# A nanobody on the helices of an HPt domain

The surface this nanobody covers is mostly helical, with a stretch of leucines and phenylalanines, several histidines and some adjoining loops. It belongs to an HPt domain-containing protein from the TACK group of archaea.

The target sequence: MSLVSKKETEEFLETLFRNRLTEAERILQQLTEKYPEDSRYLHALRGIYLSYVGEDKDSLLHTIYTNEIHRKNIRKIAEHFKTLEGLLGLNDRFFQAWQTVLSLVDKLPEPQKIKPQQTSYT

The starting nanobody: EVQLVESGGGLVQAGESLRLSCAASGSLAGYIFIGWYRQPPGKQREGVAAILAGGHTHYAESVKGRFAISKANAKNTVYLQMNSLRPEDTAVYYCKVLIGVEEYWGQGTQVTVSS

Folding the sequences together gives this model.
Amino acid sequence: MSLVSKKETEEFLETLFRNRLTEAERILQQLTEKYPEDSRYLHALRGIYLSYVGEDKDSLLHTIYTNEIHRKNIRKIAEHFKTLEGLLGLNDRFFQAWQTVLSLVDKLPEPQKIKPQQTSYT
Amino acid sequence: EVQLVESGGGLVQAGESLRLSCAASGSLAGYIFIGWYRQPPGKQREGVAAILAGGHTHYAESVKGRFAISKANAKNTVYLQMNSLRPEDTAVYYCKVLIGVEEYWGQGTQVTVSS
């Protein structure tokens, strides 16, 4: 079974966070064609694309990136996702995609469209 | 801090439905996920359903198509709709929320399904 790799995930996210939206969508389409049996993983990546482009402040992507406590504790959050997957009794590629995304947070460029919760930043 | 209170459990016959509620006292702002878990008699606690920030839902295979998790933001409450109940669904049901890096658990509500 062919599965989306961490390197391919990183390339997509780097392209997306640098605001190359058309190229990021093309990468997603190419991955979808290349990995037709990895649909749950790609569903997670497409959800990230849509929440980024739509600036969905209630999304998981925004929740993680706009909160300093979350940013400083990414590995602990990833452990909760791993525990959640294990408790549901499934080897679910959606959760594995998010574990991969969380592992890349420190390596990726800061997402240009995601800004900290707007307060008076003084 | 957040306190979670489950309600809606009870004794039902196989094939019937129940809706569990998990009411939060305090803010759920910043939640990462909210989940329903269950502990069958004599067994370890297992996951049932989860809803992530942004609304994406996930289910254990044994409950897919029968159970539905949802969140009423205005009421600060999470629901588990349980349809076509089976004796194997008998358990204490718990809700849990992950906010920031802290887990909060309810005390549980008993669901008993007789044949």
């Amino acid at each position: 079974m062919s599965l989306v790799s961490k390197k391919e995930t990183e390339e997509f996210l780097e392209t997306l966070f640098r605001n190359r939206l058309t190229e990021a969508e093309r990468i997603l389409q190419q991955l979808t064609e290349k990995y037709p049996e990895d649909s749950r993983y790609l569903h997670a990546l497409r959800g990230i694309y849509l929440s980024y482009v739509g600036e969905d402040k209630d999304s998981l992507l925004h929740t993680i990136y706009t909160n300093e406590i979350h940013r400083k504790n990414i590995r602990k959050i990833a452990e909760h996702f791993k525990t959640l997957e294990g408790l549901l009794g499934l080897n679910d590629r959606f959760f594995q995609a998010w574990q991969t995304v969380l592992s890349l947070v420190d390596k990726l460029p800061e997402p240009q469209k995601i800004k900290p919760q707007q307060t008076s930043y003084t | 801090e957040v306190q979670l209170v489950e309600s809606g459990g009870g004794l039902v016959q196989a094939g019937e439905s129940l809706r569990l509620s998990c009411a939060a006292s305090g803010s759920l702002a910043g939640y990462i996920f909210i989940g329903w878990y269950r502990q069958p008699p004599g067994k370890q606690r297992e996951g049932v359903a989860a809803i992530l920030a942004g609304g994406h839902t996930h289910y254990a295979e044994s409950v897919k198509g029968r159970f539905a998790i949802s969140k009423a933001n205005a009421k600060n409450t999470v629901y588990l709709q349980m349809n076509s109940l089976r004796p194997e669904d008998t358990a204490v049901y718990y809700c849990k929320v992950l906010i920031g890096v802290e887990e909060y658990w309810g005390q549980g509500t008993q669901v008993t399904v007789s044949s």

Residues are numbered sequentially along each chain, without an antibody numbering scheme. All structures and binding changes here are a model's predictions, not experimental observations. Each design makes one substitution in the current lead, the best design so far, which at first is the starting nanobody.

## CDR1 and CDR2 near the target's His70 and Phe81

Does changing Gly30 to Asn in CDR1 compromise binding? No, predicted binding is intact, though no better, so the lead stays. Both residues only graze the target's Thr63 and His70, which suggests that this position contributes little.

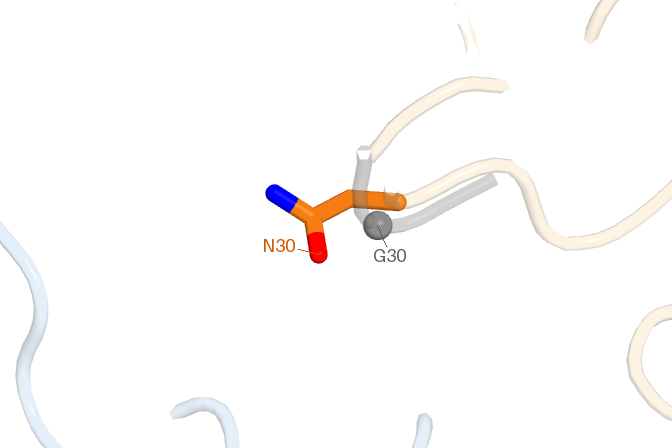
Gly30 to Asn, with no target residue near enough to draw; close-ups show the old side chain in gray, the new in orange and target residues in blue. Throughout, dashed lines are the polar contacts of just the one model drawn; the text counts only contacts that most of the models share.

Where does Ile32 to Ser land relative to the current lead? Far below it in predicted binding. The isoleucine rests against the target's His70 and Phe81, and with serine the model cannot place the nanobody reliably. A small polar side chain probably leaves a gap where hydrocarbon met those rings.

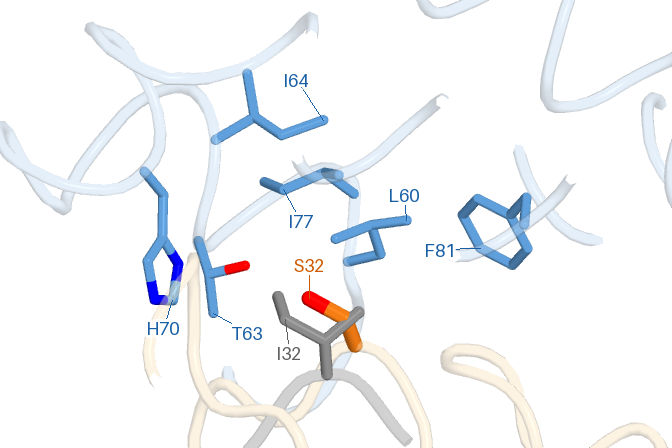
Ile32 to Ser, with target residues including His70, Ile77 and Phe81.

After Leu52 to Ile in CDR2, how well does the nanobody bind? Much less well, the model predicts. Leucine touches the target's Phe94, whereas isoleucine meets Leu60, Phe81 and Phe95. Meanwhile the binder's Phe33 loses target His80 and Phe81, and its His56 loses target His43. Branching closer to the backbone may disturb the neighbors, even with hydrophobicity preserved.

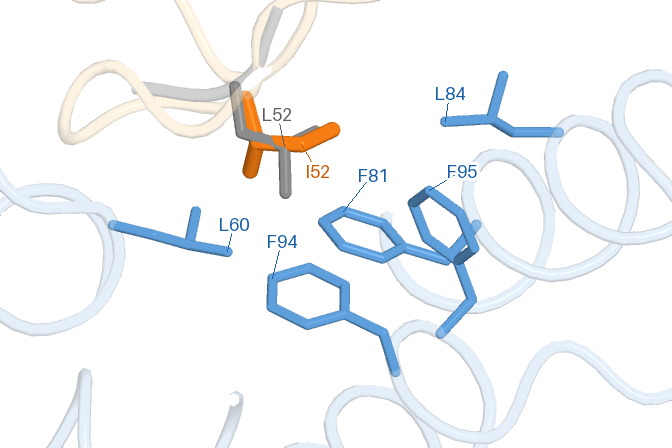
Leu52 to Ile, with the target's Leu60, Phe81, Phe94 and Phe95.

## Around the target's His80

Does Glu103 to Lys in CDR3 weaken the interaction? Yes, predicted binding suffers badly. Glutamate hydrogen-bonds to the target's His80, while lysine only lies against it, and the binder's Phe33 also slips off target Phe81. A carboxylate can accept a hydrogen bond from histidine, so reversing the charge plausibly spoils the pairing.

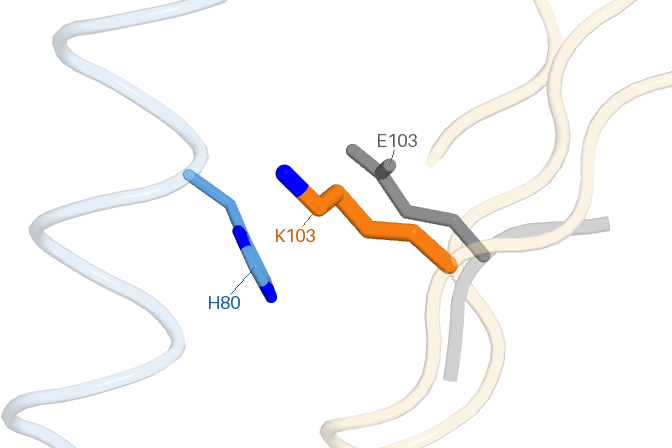
Glu103 to Lys beside the target's His80.

How does Phe33 to Trp in CDR1 compare with the current lead? It is predicted to be on par, and is not kept. Phenylalanine reaches the target's His80, Phe81 and Leu84, but tryptophan retains only Leu84. Its broad ring may cover enough there to compensate.

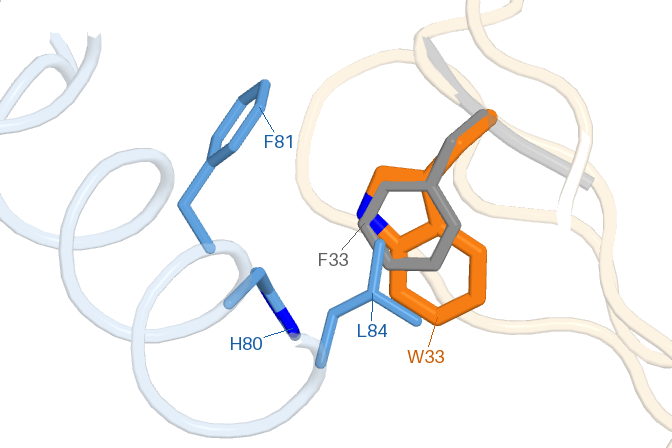
Phe33 to Trp, with the target's His80, Phe81 and Leu84.

With Val101 changed to Tyr in CDR3, how strong is binding? Probably about as strong as before, so valine stays. Tyrosine keeps valine's contacts with the target's Asn73 and Lys76, reaches Ile69 and adds a backbone hydrogen bond to His80. Extra contacts do not necessarily bring a predicted gain.

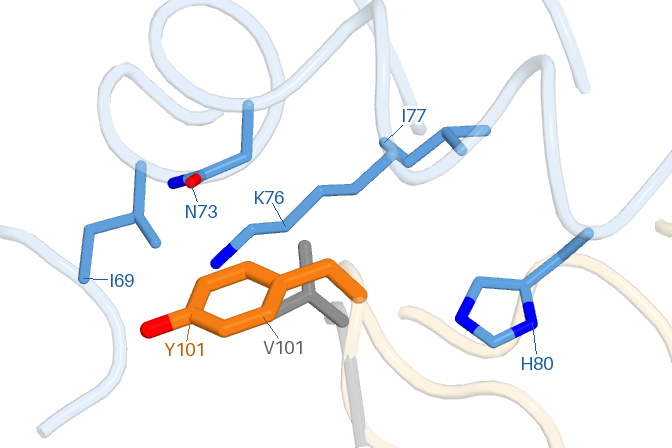
Val101 to Tyr, with the target's Ile69, Asn73, Lys76 and His80.

## The loops between the target's Leu60 and His80

Is binding compromised by Ala53 to Phe in CDR2? Yes, severely, according to the model. Alanine nestles against the target's Leu60, and their backbones share a hydrogen bond. Phenylalanine loses that bond while reaching Leu60, Phe81, Phe94, Phe95 and Trp98. The nanobody shifts, pulling its Ile32 off target His70 and its Phe33 off target His80 and Phe81. The ring seems to fit only by displacing the rest of the interface.

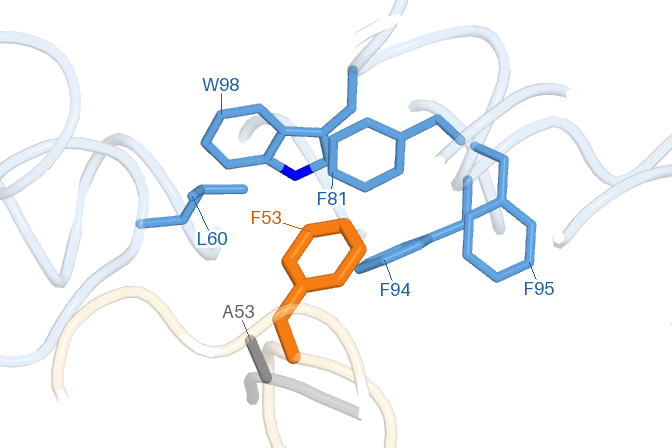
Ala53 to Phe, with the old binder laid onto the new pose, near the target's Leu60, Phe81, Phe94, Phe95 and Trp98.

Where does Leu98 to His in CDR3 fall against the current lead? Far below it, by prediction. Histidine keeps leucine's contact with the target's His80 and adds a hydrogen bond to it, while the binder's Leu52 gains target Phe81. However, the binder's Glu103 loses its bond to His80, its Gly47 loses a backbone bond to target Leu87, and its Phe33 leaves Phe81. The new bond apparently cannot pay for that rearrangement.

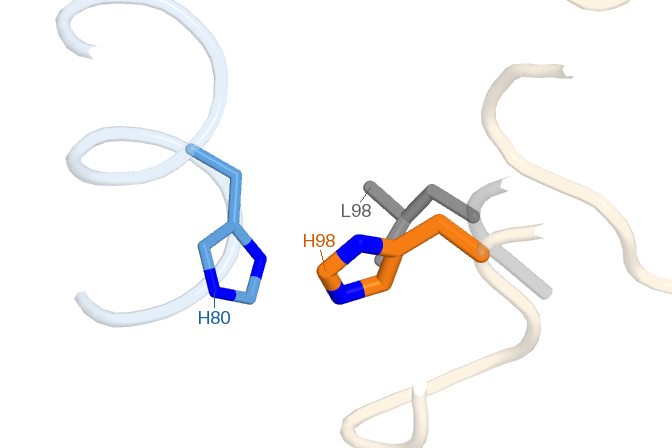
Leu98 to His beside the target's His80.

After Ile32 to Asn, how well should the nanobody bind? Much less well than before. The isoleucine that met the target's His70 and Phe81 is gone, and again no dependable binding arrangement emerges. Asparagine is closer to isoleucine in size than serine is, so nonpolar character probably matters here as well as bulk.

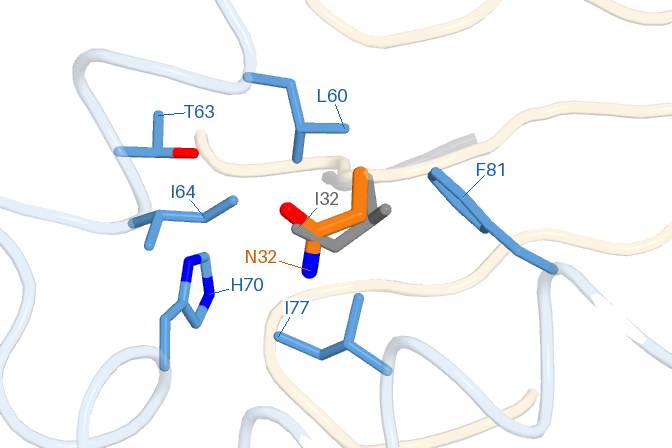
Ile32 to Asn, with target residues including His70, Ile77 and Phe81.

## CDR2 along the target's Asp58 and Phe94

Does Gly54 to Glu harm binding? Yes, the predicted loss is large. Glycine makes a backbone hydrogen bond with the backbone of the target's Asp58, and with glutamate the model finds no convincing placement. Such a close approach may leave no space for a side chain.

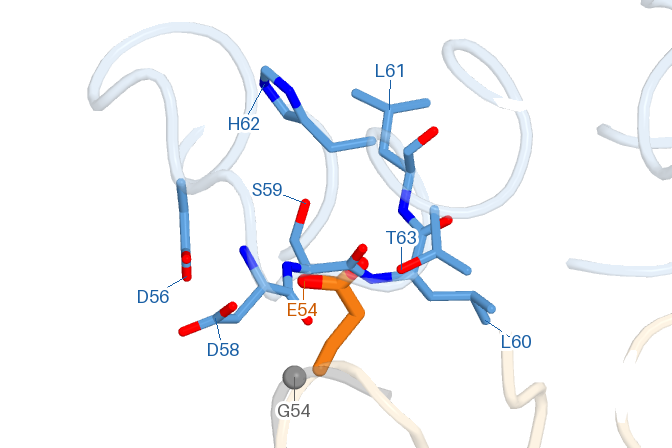
Gly54 to Glu, laid onto the earlier design's pose, near the target's Asp58, Ser59 and Leu60.

Where does Gly54 to Leu land relative to the current lead? Also far below it in predicted binding. The modelled complex is again too uncertain to show what replaces the bond to target Asp58. Since leucine is uncharged, glycine's small size or backbone flexibility is a likelier explanation than charge repulsion alone.

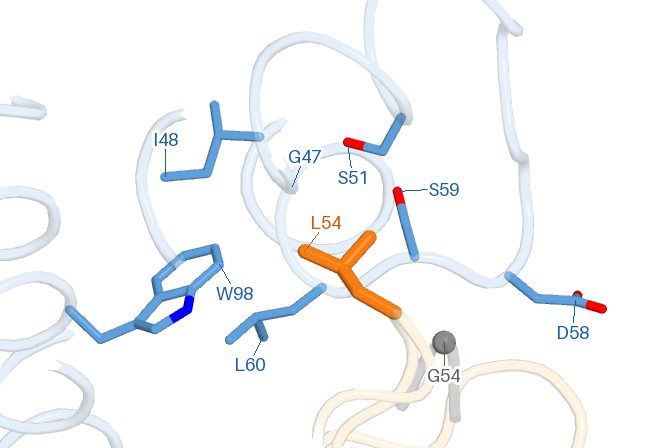
Gly54 to Leu, with target residues including Asp58, Ser59 and Leu60.

After His56 to Ser, how well does the nanobody bind? Probably better than before, and this design becomes the current lead. Histidine leans on the target's His43 and Phe94, while serine merely brushes Phe94. The contacts alone do not explain the gain, though the ring may have been crowded or costly to strip of water.

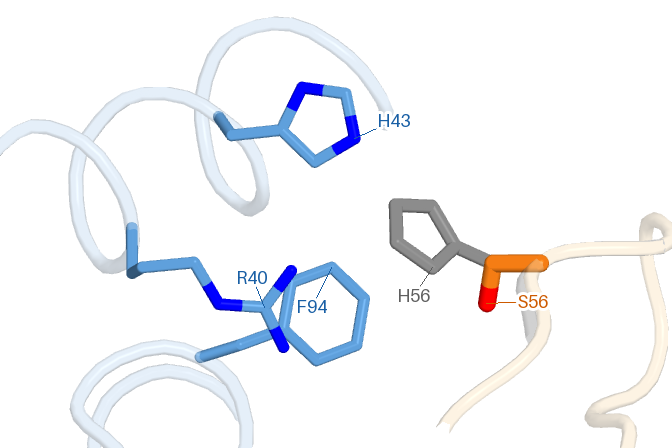
His56 to Ser, with the target's Arg40, His43 and Phe94.

Does changing the binder's His58 to Phe compromise binding? No, it is predicted to strengthen it greatly, and Phe58 joins Ser56 in the current lead. Histidine hydrogen-bonds to the target's Arg40 and touches Phe94 and Phe95. Phenylalanine gives up the bond, keeps both rings and adds Leu90, although the binder's Leu52 loses touch with Phe95. This greasy patch appears to value a nonpolar ring above the hydrogen bond.

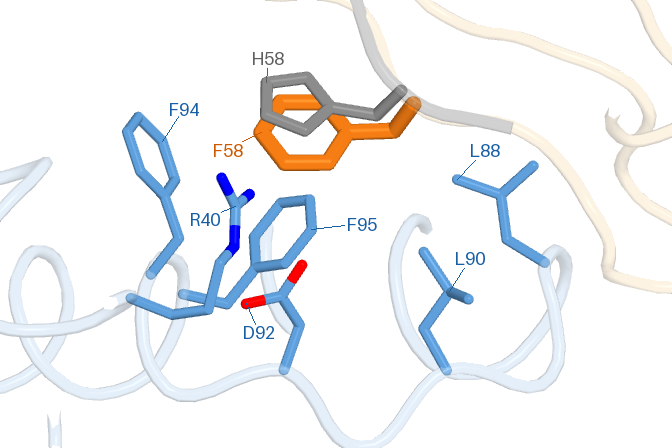
His58 to Phe, with the target's Arg40, Leu90, Phe94 and Phe95.

## CDR3 and CDR1 around the target's His80

How does Leu98 to Ile compare with the current lead? Its predicted binding is far weaker. Isoleucine still touches the target's His80, but the binder's Phe33 and Leu52 both lose target Phe81, and its Glu103 no longer hydrogen-bonds to His80. A subtle change in shape seems to spread to surrounding residues.

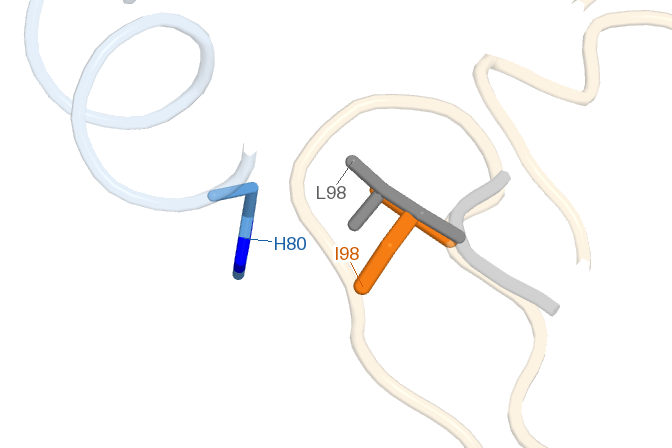
Leu98 to Ile beside the target's His80.

And after Leu98 to Val, how well does it bind? Probably about as well as before, so leucine stays. Valine also touches the target's His80. The binder's Glu103 loses its bond to that histidine here too, but the backbone of binder Val101 gains one. Losing the glutamate bond therefore cannot alone explain the histidine and isoleucine results. Unlike them, valine leaves the contacts with target Phe81 in place, perhaps because it is smaller.

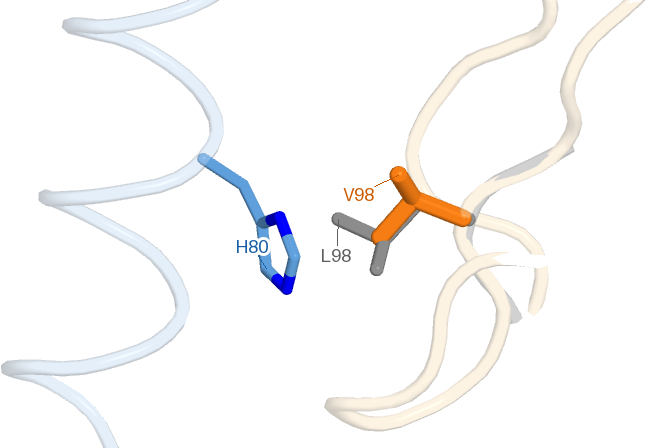
Leu98 to Val beside the target's His80.

Does Ala29 to Ser in CDR1 cost any binding? No, predicted binding is essentially unchanged, and the lead stands. Neither residue makes lasting contact with the target, so the added hydroxyl probably has little to act on.

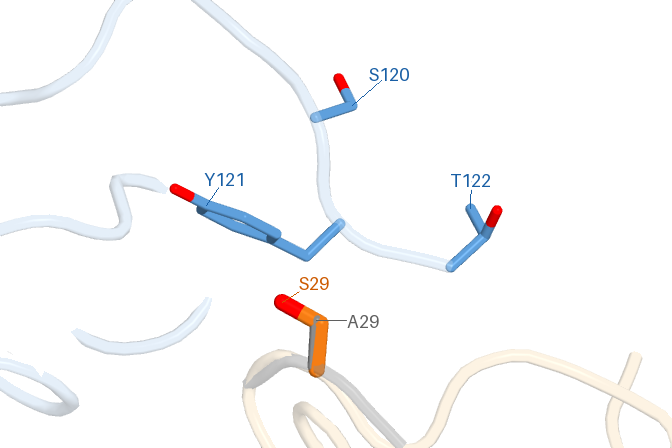
Ala29 to Ser, with the target's Ser120, Tyr121 and Thr122.

Where does Phe33 to Ala land relative to the current lead? Below it, the model predicts. Phenylalanine spans the target's His80, Phe81 and Leu84, whereas alanine scarcely reaches Leu84. Given that tryptophan was tolerated, the position seems to need a bulky side chain against Leu84.

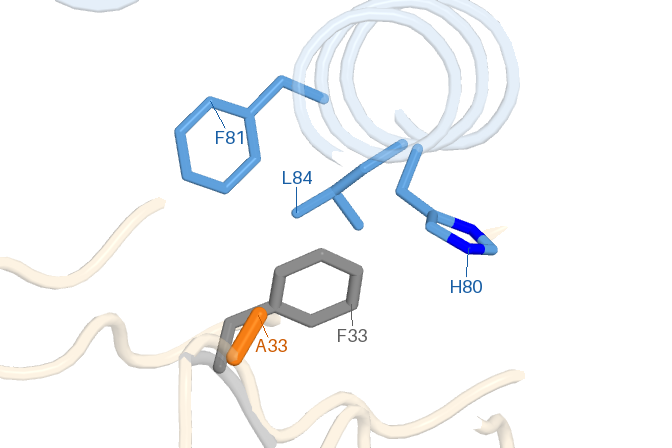
Phe33 to Ala, with the target's His80, Phe81 and Leu84.

## CDR2 and the target's Phe94 and Phe95

With Ser56 and Phe58 now in the binder, how well does it bind after Gly54 to Glu? Much less well than the current lead, by prediction. This time there is a structure to interpret. Glutamate lies against the target's Phe94, and the backbone bond to Asp58 is gone. The binder's Ala53 leaves target Leu60, while its Phe58 picks up target Asp92. This fits the idea that a side chain here pushes the loop out of place.

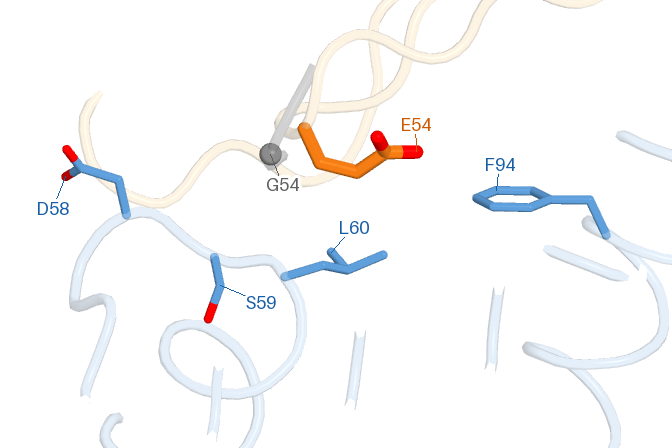
Gly54 to Glu, with the target's Asp58, Ser59, Leu60 and Phe94.

Does changing the binder's Phe58 to Leu compromise binding? Yes, predicted binding drops sharply. Of the target's Leu90, Phe94 and Phe95, leucine holds only Phe95, and the binder's Leu52 loses target Phe81. Hydrophobicity alone seems insufficient without the reach and flat face of the ring.

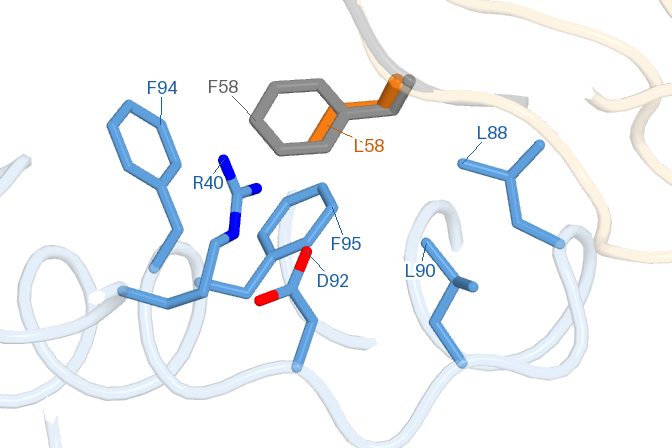
Phe58 to Leu, with the target's Leu90, Phe94 and Phe95.

## What this surface asks of a binder

The best design carries His56 to Ser and His58 to Phe. It is predicted to bind far better than the starting nanobody, with a confidently modelled interface.

Its sequence: EVQLVESGGGLVQAGESLRLSCAASGSLAGYIFIGWYRQPPGKQREGVAAILAGGSTFYAESVKGRFAISKANAKNTVYLQMNSLRPEDTAVYYCKVLIGVEEYWGQGTQVTVSS

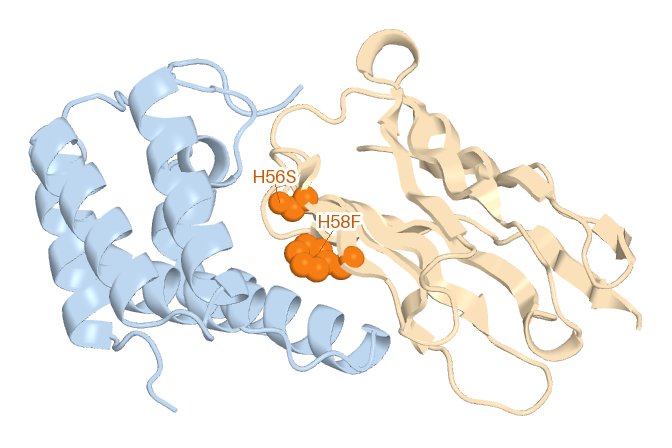
The whole final complex, with the target in pale blue, the binder in pale orange and the side chains that differ from the start as orange spheres.

The predictions favor a nonpolar aromatic ring at binder position 58, spanning the target's Leu90, Phe94 and Phe95, with serine rather than histidine at nearby position 56. They favor Ile32 and Leu52 against target Phe81, and a large aromatic at position 33 over target Leu84. The binder's Tyr37, Gly47 and Ala50 also meet the target around Leu84 and Leu87, but remain untested.

Near the target's Asp58 and Leu60, the preference is for the binder's small Ala53 and Gly54. At target His80, it is for glutamate over lysine at binder position 103, and leucine or valine at 98. Binder positions 29, 30 and 101 tolerate the substitutions tried, without predicted benefit.

The changes to avoid, on these predictions, are polar residues at binder position 32, added bulk at 53 or 54, loss of the ring at 33 or 58, and histidine at 98. Even leucine to isoleucine is costly at 52 and 98, where the modelled interface appears sensitive to shape as well as chemistry.